# Side-chain changes in a nanobody against a DUF86 protein

The target, a DUF86 domain-containing protein from Bacteroidales: MTLRILDLLTQIEESCCIIQQRTSGINTYQDFLLSPDGMFILDGVCMKLIFIGESVKNIDKITNHTLLINYPEVPWKDLMGLRDIIVHQYHRIDAEAIFDTLQNDIPNLLATISEIKLILSSQY

The starting nanobody (VHH): QLQLVESGGGLVQAGGSLRLSCTASGSFFAGGWFRQGPGKEREFVAVIAYDGITTNYVDSVKGRFTISRDNAKNTLYLQMNSLKSEDTAVYYCAARESARETIVYWGKGTRVTVSS

Co-folded model of the target and the binder:
């Protein structure tokens, strides 16, 4: 159980890292839309957000809803819902909403995942 | 085998400041500080992500402690301001060597004593 949780946390942390690295040149949501390169970056970000949402769902399920509740600074329900929103509305992706997620939620998620991993790893 | 060496601990008056350093034998992905007070279990203090910007803290030190890192020197810092007697502990540096690694490497600790 703990090793599976650590693996999922690692996948989320790595996805946050990749998102931040790929979006280092994205300073406004319009940067996603102004060039083919920006649109390609947006596609990759959406794929990582889908993966993050699935991984968060799995952690919440495996922990029987007892782990993530201790970290209310992260909007866990909204993150879990990203997959359904992105997949259902892929041709109408709101670049501003995605950019807001990157600015507001990804840093908090990364900090929290890094904290949880250190705490769980310190016990084993 | 990442090796971590803490320094900067000592005796300080309440309200004072100390800066802890932790030098790693190589680069690391995420780093953090834990502490263990007398008769207590080791507790999380602060974490800094690979980006050197993204941080989190235990509530009791928010606004007083600042974690930072210098990747060129493979060094992790903890600036401790407005110290209180309850901050008295052995402080341990912790780091993960890579994104995929779940193993945490630990220093031997540095003692901080806050006197009133």
């Amino acid at each position: 159980m703990t090793l599976r949780i650590l693996d999922l946390l690692t996948q989320i942390e790595e996805s946050c890292c990749i998102i931040q690295q790929r979006t280092s040149g994205i300073n406004t949501y319009q940067d996603f839309l102004l060039s083919p390169d920006g649109m390609f970056i947006l596609d990759g970000v959406c794929m990582k957000l889908i993966f993050i949402g699935e991984s968060v769902k799995n952690i919440d399920k495996i922990t029987n809803h007892t782990l993530l509740i201790n970290y209310p600074e992260v909007p866990w329900k909204d993150l879990m819902g990203l997959r359904d929103i992105i997949v259902h509305q892929y041709h109408r992706i709101d670049a501003e909403a995605i950019f807001d997620t990157l600015q507001n939620d990804i840093p908090n998620l990364l900090a929290t995942i890094s904290e949880i991993k250190l705490i769980l790893s310190s016990q084993y | 085998q990442l090796q971590l060496v803490e320094s900067g601990g000592g005796l300080v008056q309440a309200g004072g400041s100390l800066r802890l350093s932790c030098t790693a034998s190589g680069s690391f992905f995420a780093g953090g500080w834990f502490r263990q007070g007398p008769g207590k279990e080791r507790e999380f203090v602060a974490v800094i992500a690979y980006d050197g910007i993204t941080t989190n803290y235990v509530d009791s030190v928010k606004g007083r402690f600042t974690i930072s890192r210098d990747n060129a020197k493979n060094t992790l810092y903890l600036q401790m301001n407005s110290l209180k007697s309850e901050d008295t502990a052995v402080y341990y540096c912790a780091a993960r060597e890579s994104a995929r690694e779940t193993i945490v490497y630990w220093g031997k600790g540095t003692r901080v004593t806050v006197s009133s």

The site is mostly helical, spanning target residues L3 to Q20 and P107 to S122, with E73 in a loop. Numbering is sequential along each chain, not an antibody scheme, and residues are the nanobody's unless marked as the target's. Every structure and binding effect here is computed, not measured.

## T102H

T102 touches target L6 and makes a backbone hydrogen bond to target S121. What does histidine do here?

It is predicted to destabilize the complex, so the start remains the running best. The mutant has no reliable pose to explain why.

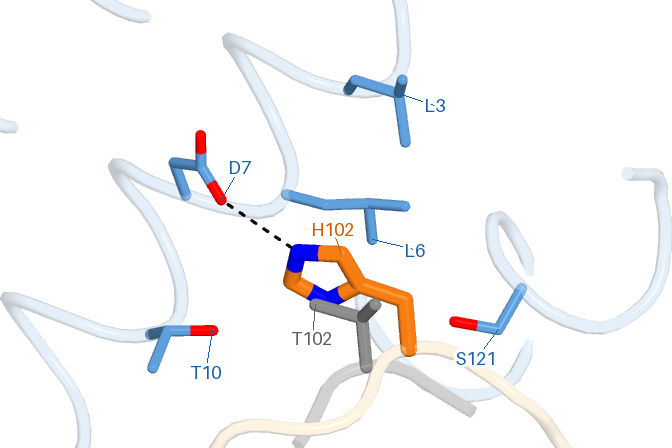
T102H beside target L3, L6, D7, T10 and S121, with the old side chain gray, the new orange and target residues blue. These views use one predicted model apiece and draw its polar contacts as dashes; the discussion ignores those that don't recur across predictions.

## T54S

T54 rests against target P107, L110 and A111. What follows when serine removes its methyl group?

A large stabilization is predicted, and S54 is carried forward. Serine keeps those neighbors and adds a hydrogen bond to the backbone of target P107. Losing the methyl probably lets the hydroxyl turn toward it.

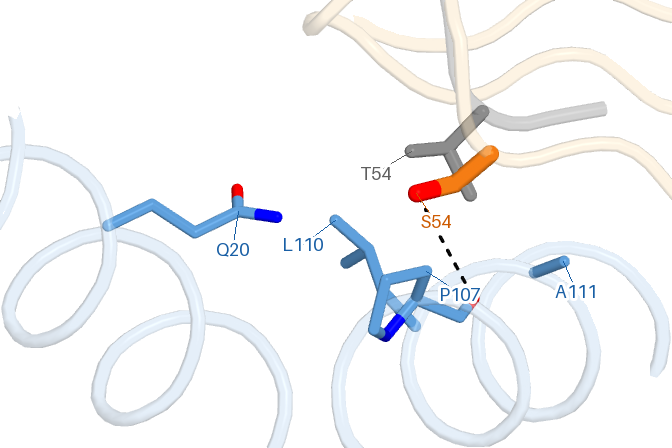
T54S beside target Q20, P107, L110 and A111.

## N56Y

N56 hydrogen-bonds to target E115. How does tyrosine compare?

The change is predicted to destabilize the complex greatly, and N56 stays. No dependable pose emerges, but the ring may be too long to reproduce asparagine's bond.

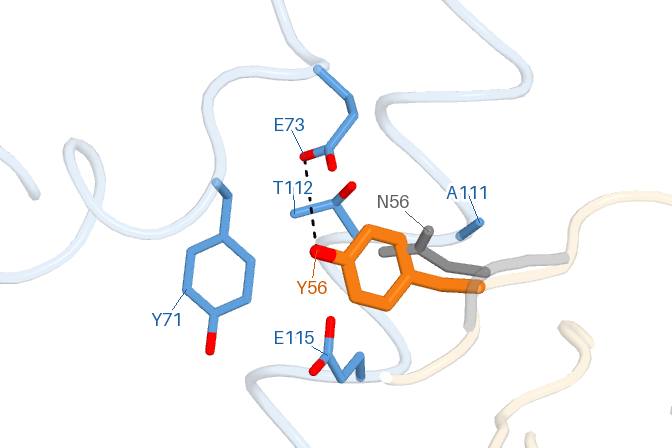
N56Y beside target Y71, E73, A111, T112 and E115.

## R96D

R96 forms a salt bridge with target E13 and lies against target L118 and the like-charged target K117. What if aspartate reverses its charge?

Strong destabilization is predicted, so R96 stays. The mutant's placement is uncertain. Losing the bridge and bringing an acid near target E13 plausibly outweighs any relief beside the lysine.

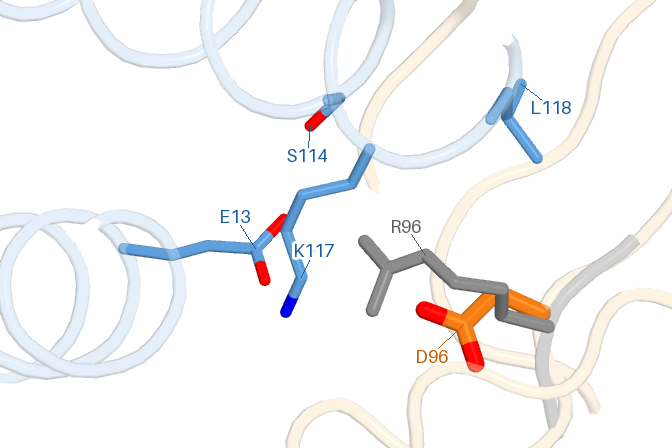
R96D, laid onto the earlier design's pose, with target E13, S114, K117 and L118.

## F29L

F29 leans on target E13 and C17. How does leucine, also hydrophobic, fare?

Leucine is predicted to destabilize the complex sharply and is dropped. Without a trustworthy pose, one can only suggest that it lacks the ring's reach and flat face.

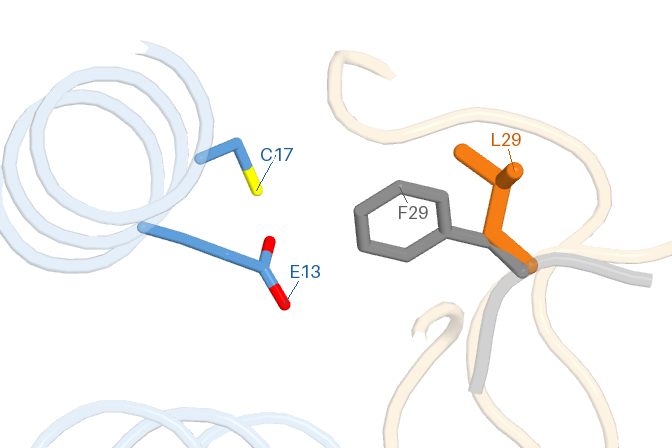
F29L beside target E13 and C17.

## G32L

G32 just grazes target L118. What comes of adding a leucine side chain?

The complex is predicted to be much less stable, so glycine remains. The mutant finds no convincing placement, perhaps because there is too little room here.

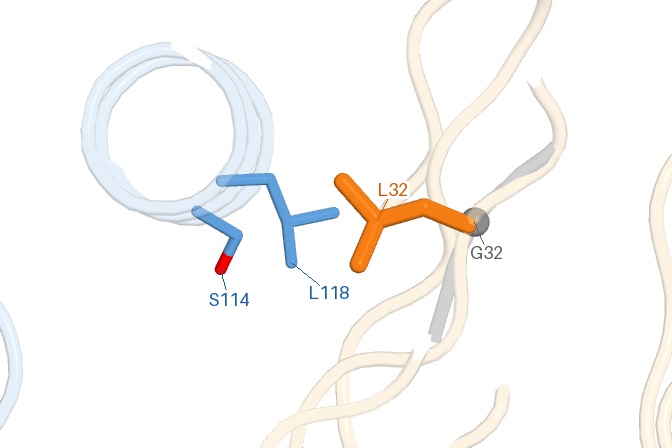
G32L, laid onto the earlier design's pose, with target S114 and L118.

## A49I

A49 touches target L110. What does the larger isoleucine do?

Predicted stability is about the same, and A49 stays. Isoleucine also reaches target A111 and S114, and E101 gains a backbone hydrogen bond to target K117. However, V47 leaves target S114, while Y50 and S54 leave target L110. Gains and losses appear to cancel.

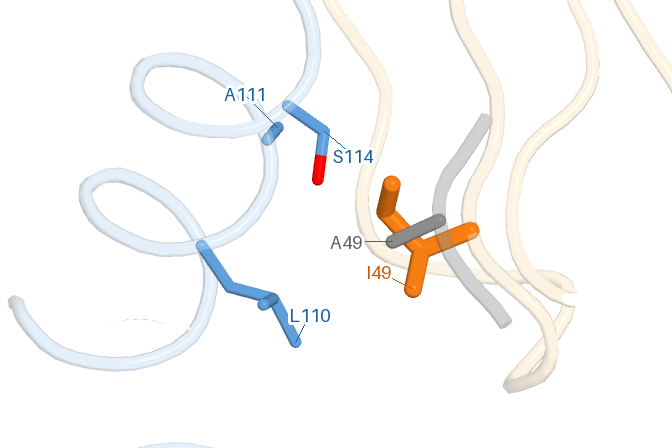
A49I beside target L110, A111 and S114.

## F29S

What if small, polar serine replaces the F29 ring that lies against target E13 and C17?

This is predicted to destabilize the complex, and F29 is retained. Serine makes no lasting target contact, although Y50 gains a hydrogen bond to the backbone of target C17. Together with F29L, this suggests that the ring's size and shape matter.

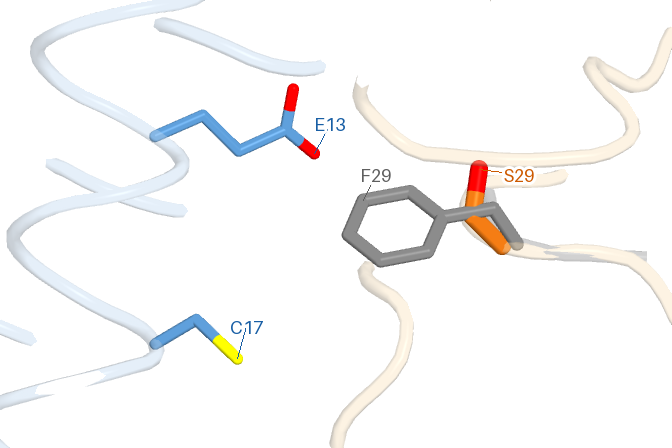
F29S beside target E13 and C17.

## A30S

A30 only brushes target S114. What is the effect of serine's hydroxyl?

It is predicted to leave stability essentially unchanged, so A30 stays. Serine finds no steady partner on the target, which probably explains the indifference.

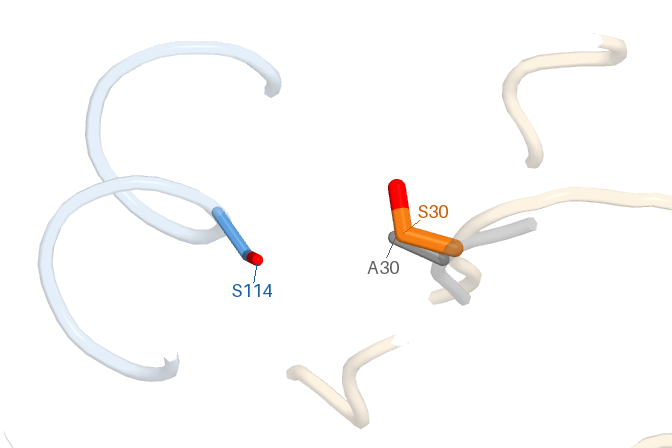
A30S beside target S114.

## N56Q

N56 offers its amide to target E115 in a hydrogen bond. What happens with glutamine, one carbon longer?

The prediction is a less stable complex, and asparagine is kept. Glutamine touches target E73 and A111 and bonds to target T112 instead, while V104 loses target S121. Side-chain length seems to decide which partner the amide finds.

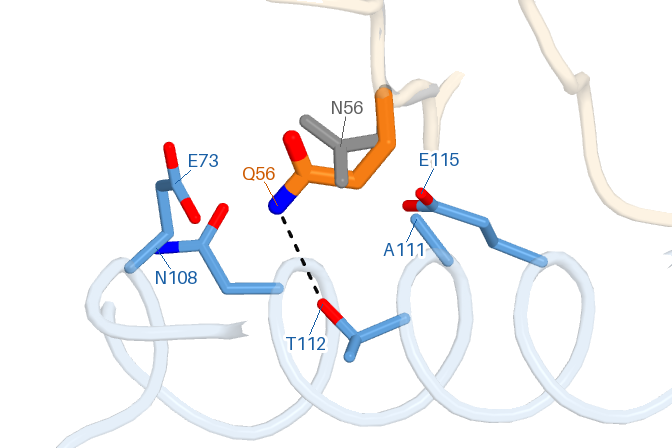
N56Q beside target E73, N108, A111, T112 and E115.

## D51I and S54F

D51 hydrogen-bonds to target Q20. S54 bonds to the backbone of target P107 and touches target L110 and A111. How do two hydrophobic replacements fare?

Together they are predicted to destabilize the complex severely, and neither is kept. No reliable pose results. Neither new side chain can hydrogen-bond, a plausible cost, but their effects cannot be separated.

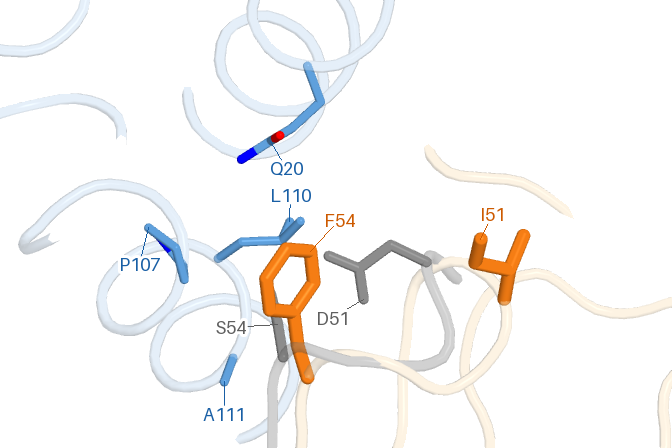
D51I and S54F beside target Q20, P107, L110 and A111.

## R100Q

R100 lies against target E14 in a salt bridge. What does neutral glutamine do?

Predicted stability hardly moves, and R100 stays. Glutamine hydrogen-bonds to the same glutamate, suggesting that a polar partner suffices here without a charge.

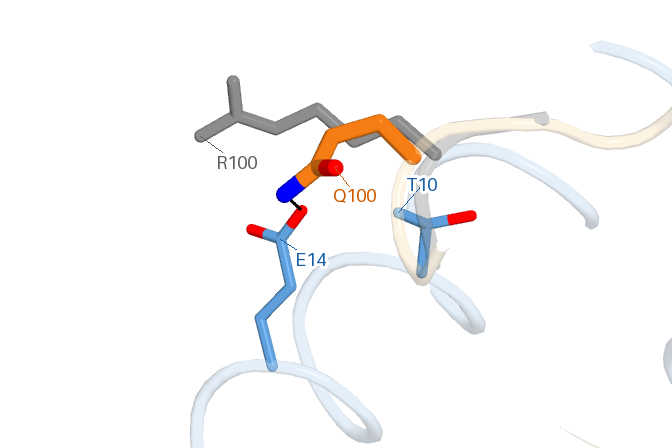
R100Q beside target T10 and E14.

## E97A and T102H

E97 has no persistent target contact, while T102 makes a backbone hydrogen bond to target S121. What results from changing both?

The pair is predicted to stabilize the complex and joins the running best. H102 keeps the backbone bond, touches target L6 and hydrogen-bonds to target D7. A97 has no steady partner, and F29 loses target C17.

Histidine's new contacts may help, as may removing an acid from a binder facing several acids. Neither change can take the credit: T102H alone is unfavorable in the starting design, which lacks both S54 and A97.

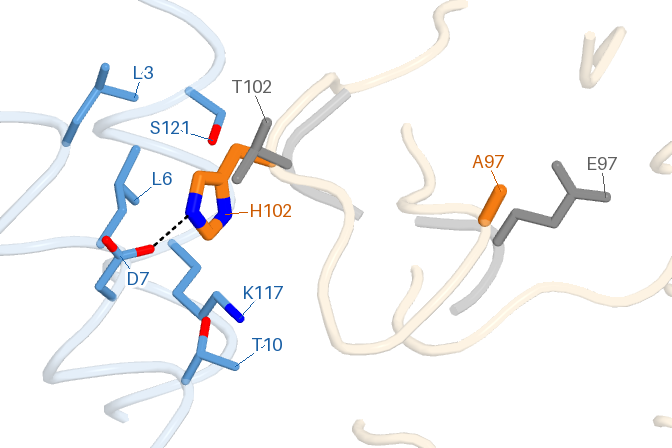
E97A and T102H with target L6, D7, K117 and S121.

## D51Y

D51 hydrogen-bonds to target Q20. What happens when tyrosine takes its place?

It is predicted to destabilize the complex greatly, so D51 remains. Tyrosine touches target C17, Q20 and Q21 but loses the bond. F29 gains target C17 and N56 gains target A111, yet Y50 loses target C17 and L110 and its own bond to target Q20. The new ring probably displaces its neighbor.

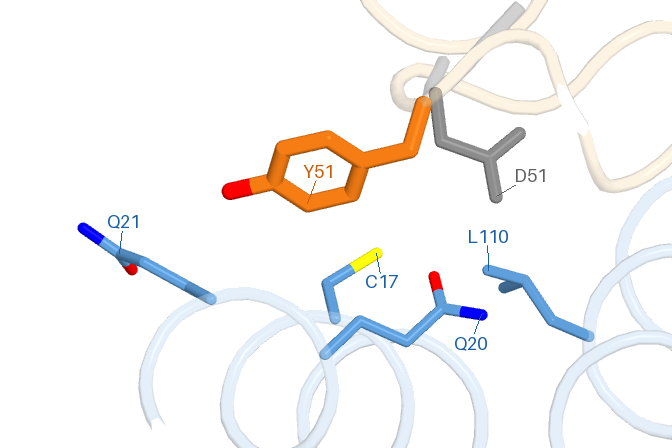
D51Y beside target C17, Q20, Q21 and L110.

## V47R and H102L

V47 sits against target S114, E115 and L118. H102 touches target L6 and bonds to target D7 and S121. How do arginine and leucine compare?

A large destabilization is predicted, and both changes are dropped. The pose is unresolved. Arginine may crowd valine's spot, and leucine's side chain cannot bond to target D7, but either change could be responsible.

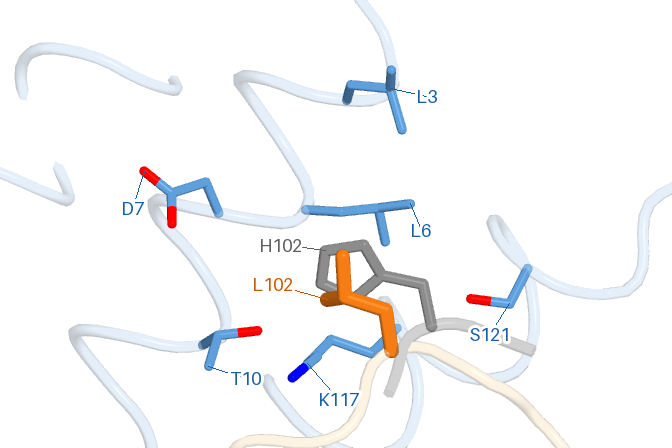
H102L beside target L3, L6, D7, T10, K117 and S121.

## N56Y alongside A97 and H102

N56 still hydrogen-bonds to target E115. How does tyrosine fare in the current running best?

Again it is predicted to destabilize the complex, though less severely, and N56 stays. The ring touches target Y71, E73, A111 and E115, and V104 gains target S122, but the hydrogen bond is gone. As with glutamine, broader contact apparently cannot replace it.

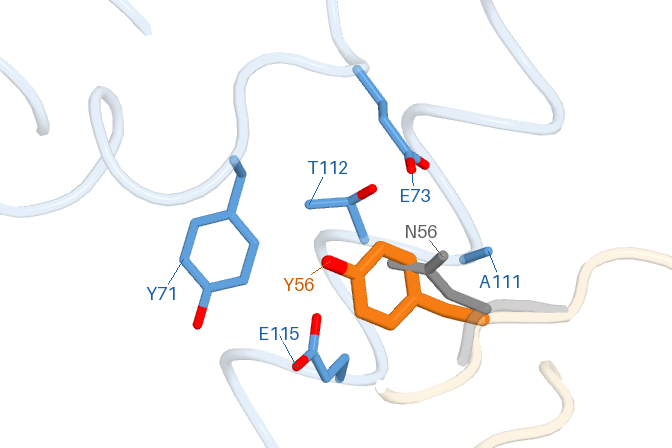
N56Y beside target Y71, E73, A111, T112 and E115.

## A49G and H102T

A49 contacts target L110, while H102 engages target L6, D7 and S121. What follows from shrinking both?

The complex is predicted to be far less stable, leaving the running best unchanged. Glycine only skims target S114, and threonine retains just the backbone bond to target S121. Both positions lose contacts, so either or both may carry the cost.

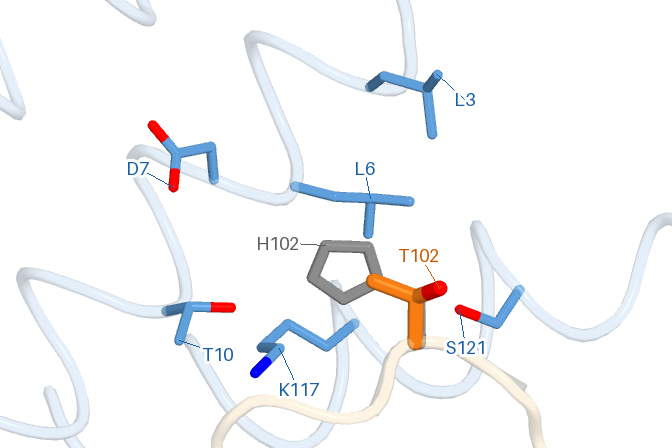
H102T beside target L3, L6, D7, T10, K117 and S121.

## A99L

A99 makes a backbone hydrogen bond to target K117. What does leucine do here?

It is predicted to stabilize the complex and is kept. L99 preserves the bond and reaches target T10, E13 and E14. It probably covers the nonpolar parts of these polar residues, such as threonine's methyl and the glutamates' carbon stems.

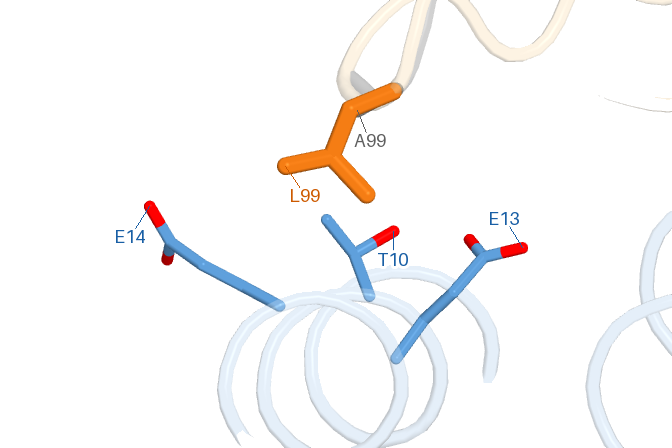
A99L beside target T10, E13 and E14.

## The resulting design

The overall best carries T54S, E97A, A99L and T102H: QLQLVESGGGLVQAGGSLRLSCTASGSFFAGGWFRQGPGKEREFVAVIAYDGISTNYVDSVKGRFTISRDNAKNTLYLQMNSLKSEDTAVYYCAARASLREHIVYWGKGTRVTVSS

Its complex is predicted to be far more stable than the starting one, with a confidently modelled interface. H102 still contacts target L6 and S121, but its bond to target D7 is absent from this model.

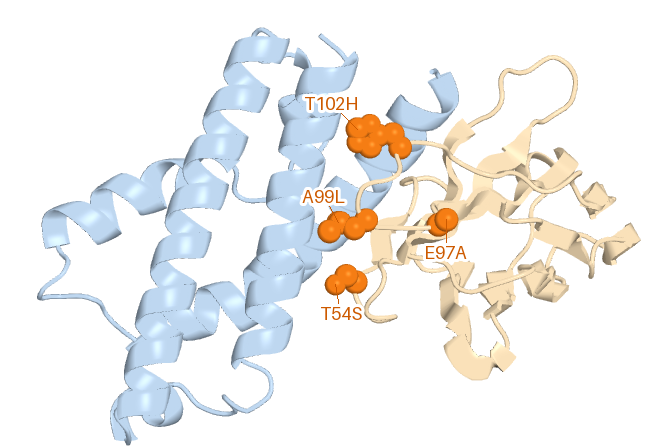
The whole final complex, with the target pale blue, the binder pale orange and side chains differing from the start as orange spheres.

## What this target wants

The predictions favor short polar side chains with well-placed hydrogen bonds: S54 to the backbone of target P107, N56 to target E115, and D51, alongside Y50, to target Q20. Near target E13 they favor aromatic F29, positively charged R96 and hydrophobic L99. Target E14 accepts either arginine or glutamine at position 100.

F34, F44, V47, V104 and W106 form a hydrophobic face against the target helix from S114 to S122. Position 49 tolerates alanine or isoleucine, and H102 is favored in the company of S54 and A97.

The predictions argue against bulk at 32, 51 and 56, an acid at 96, and leucine or serine at 29. They favor extra contact that leaves existing hydrogen bonds and neighboring side chains in place.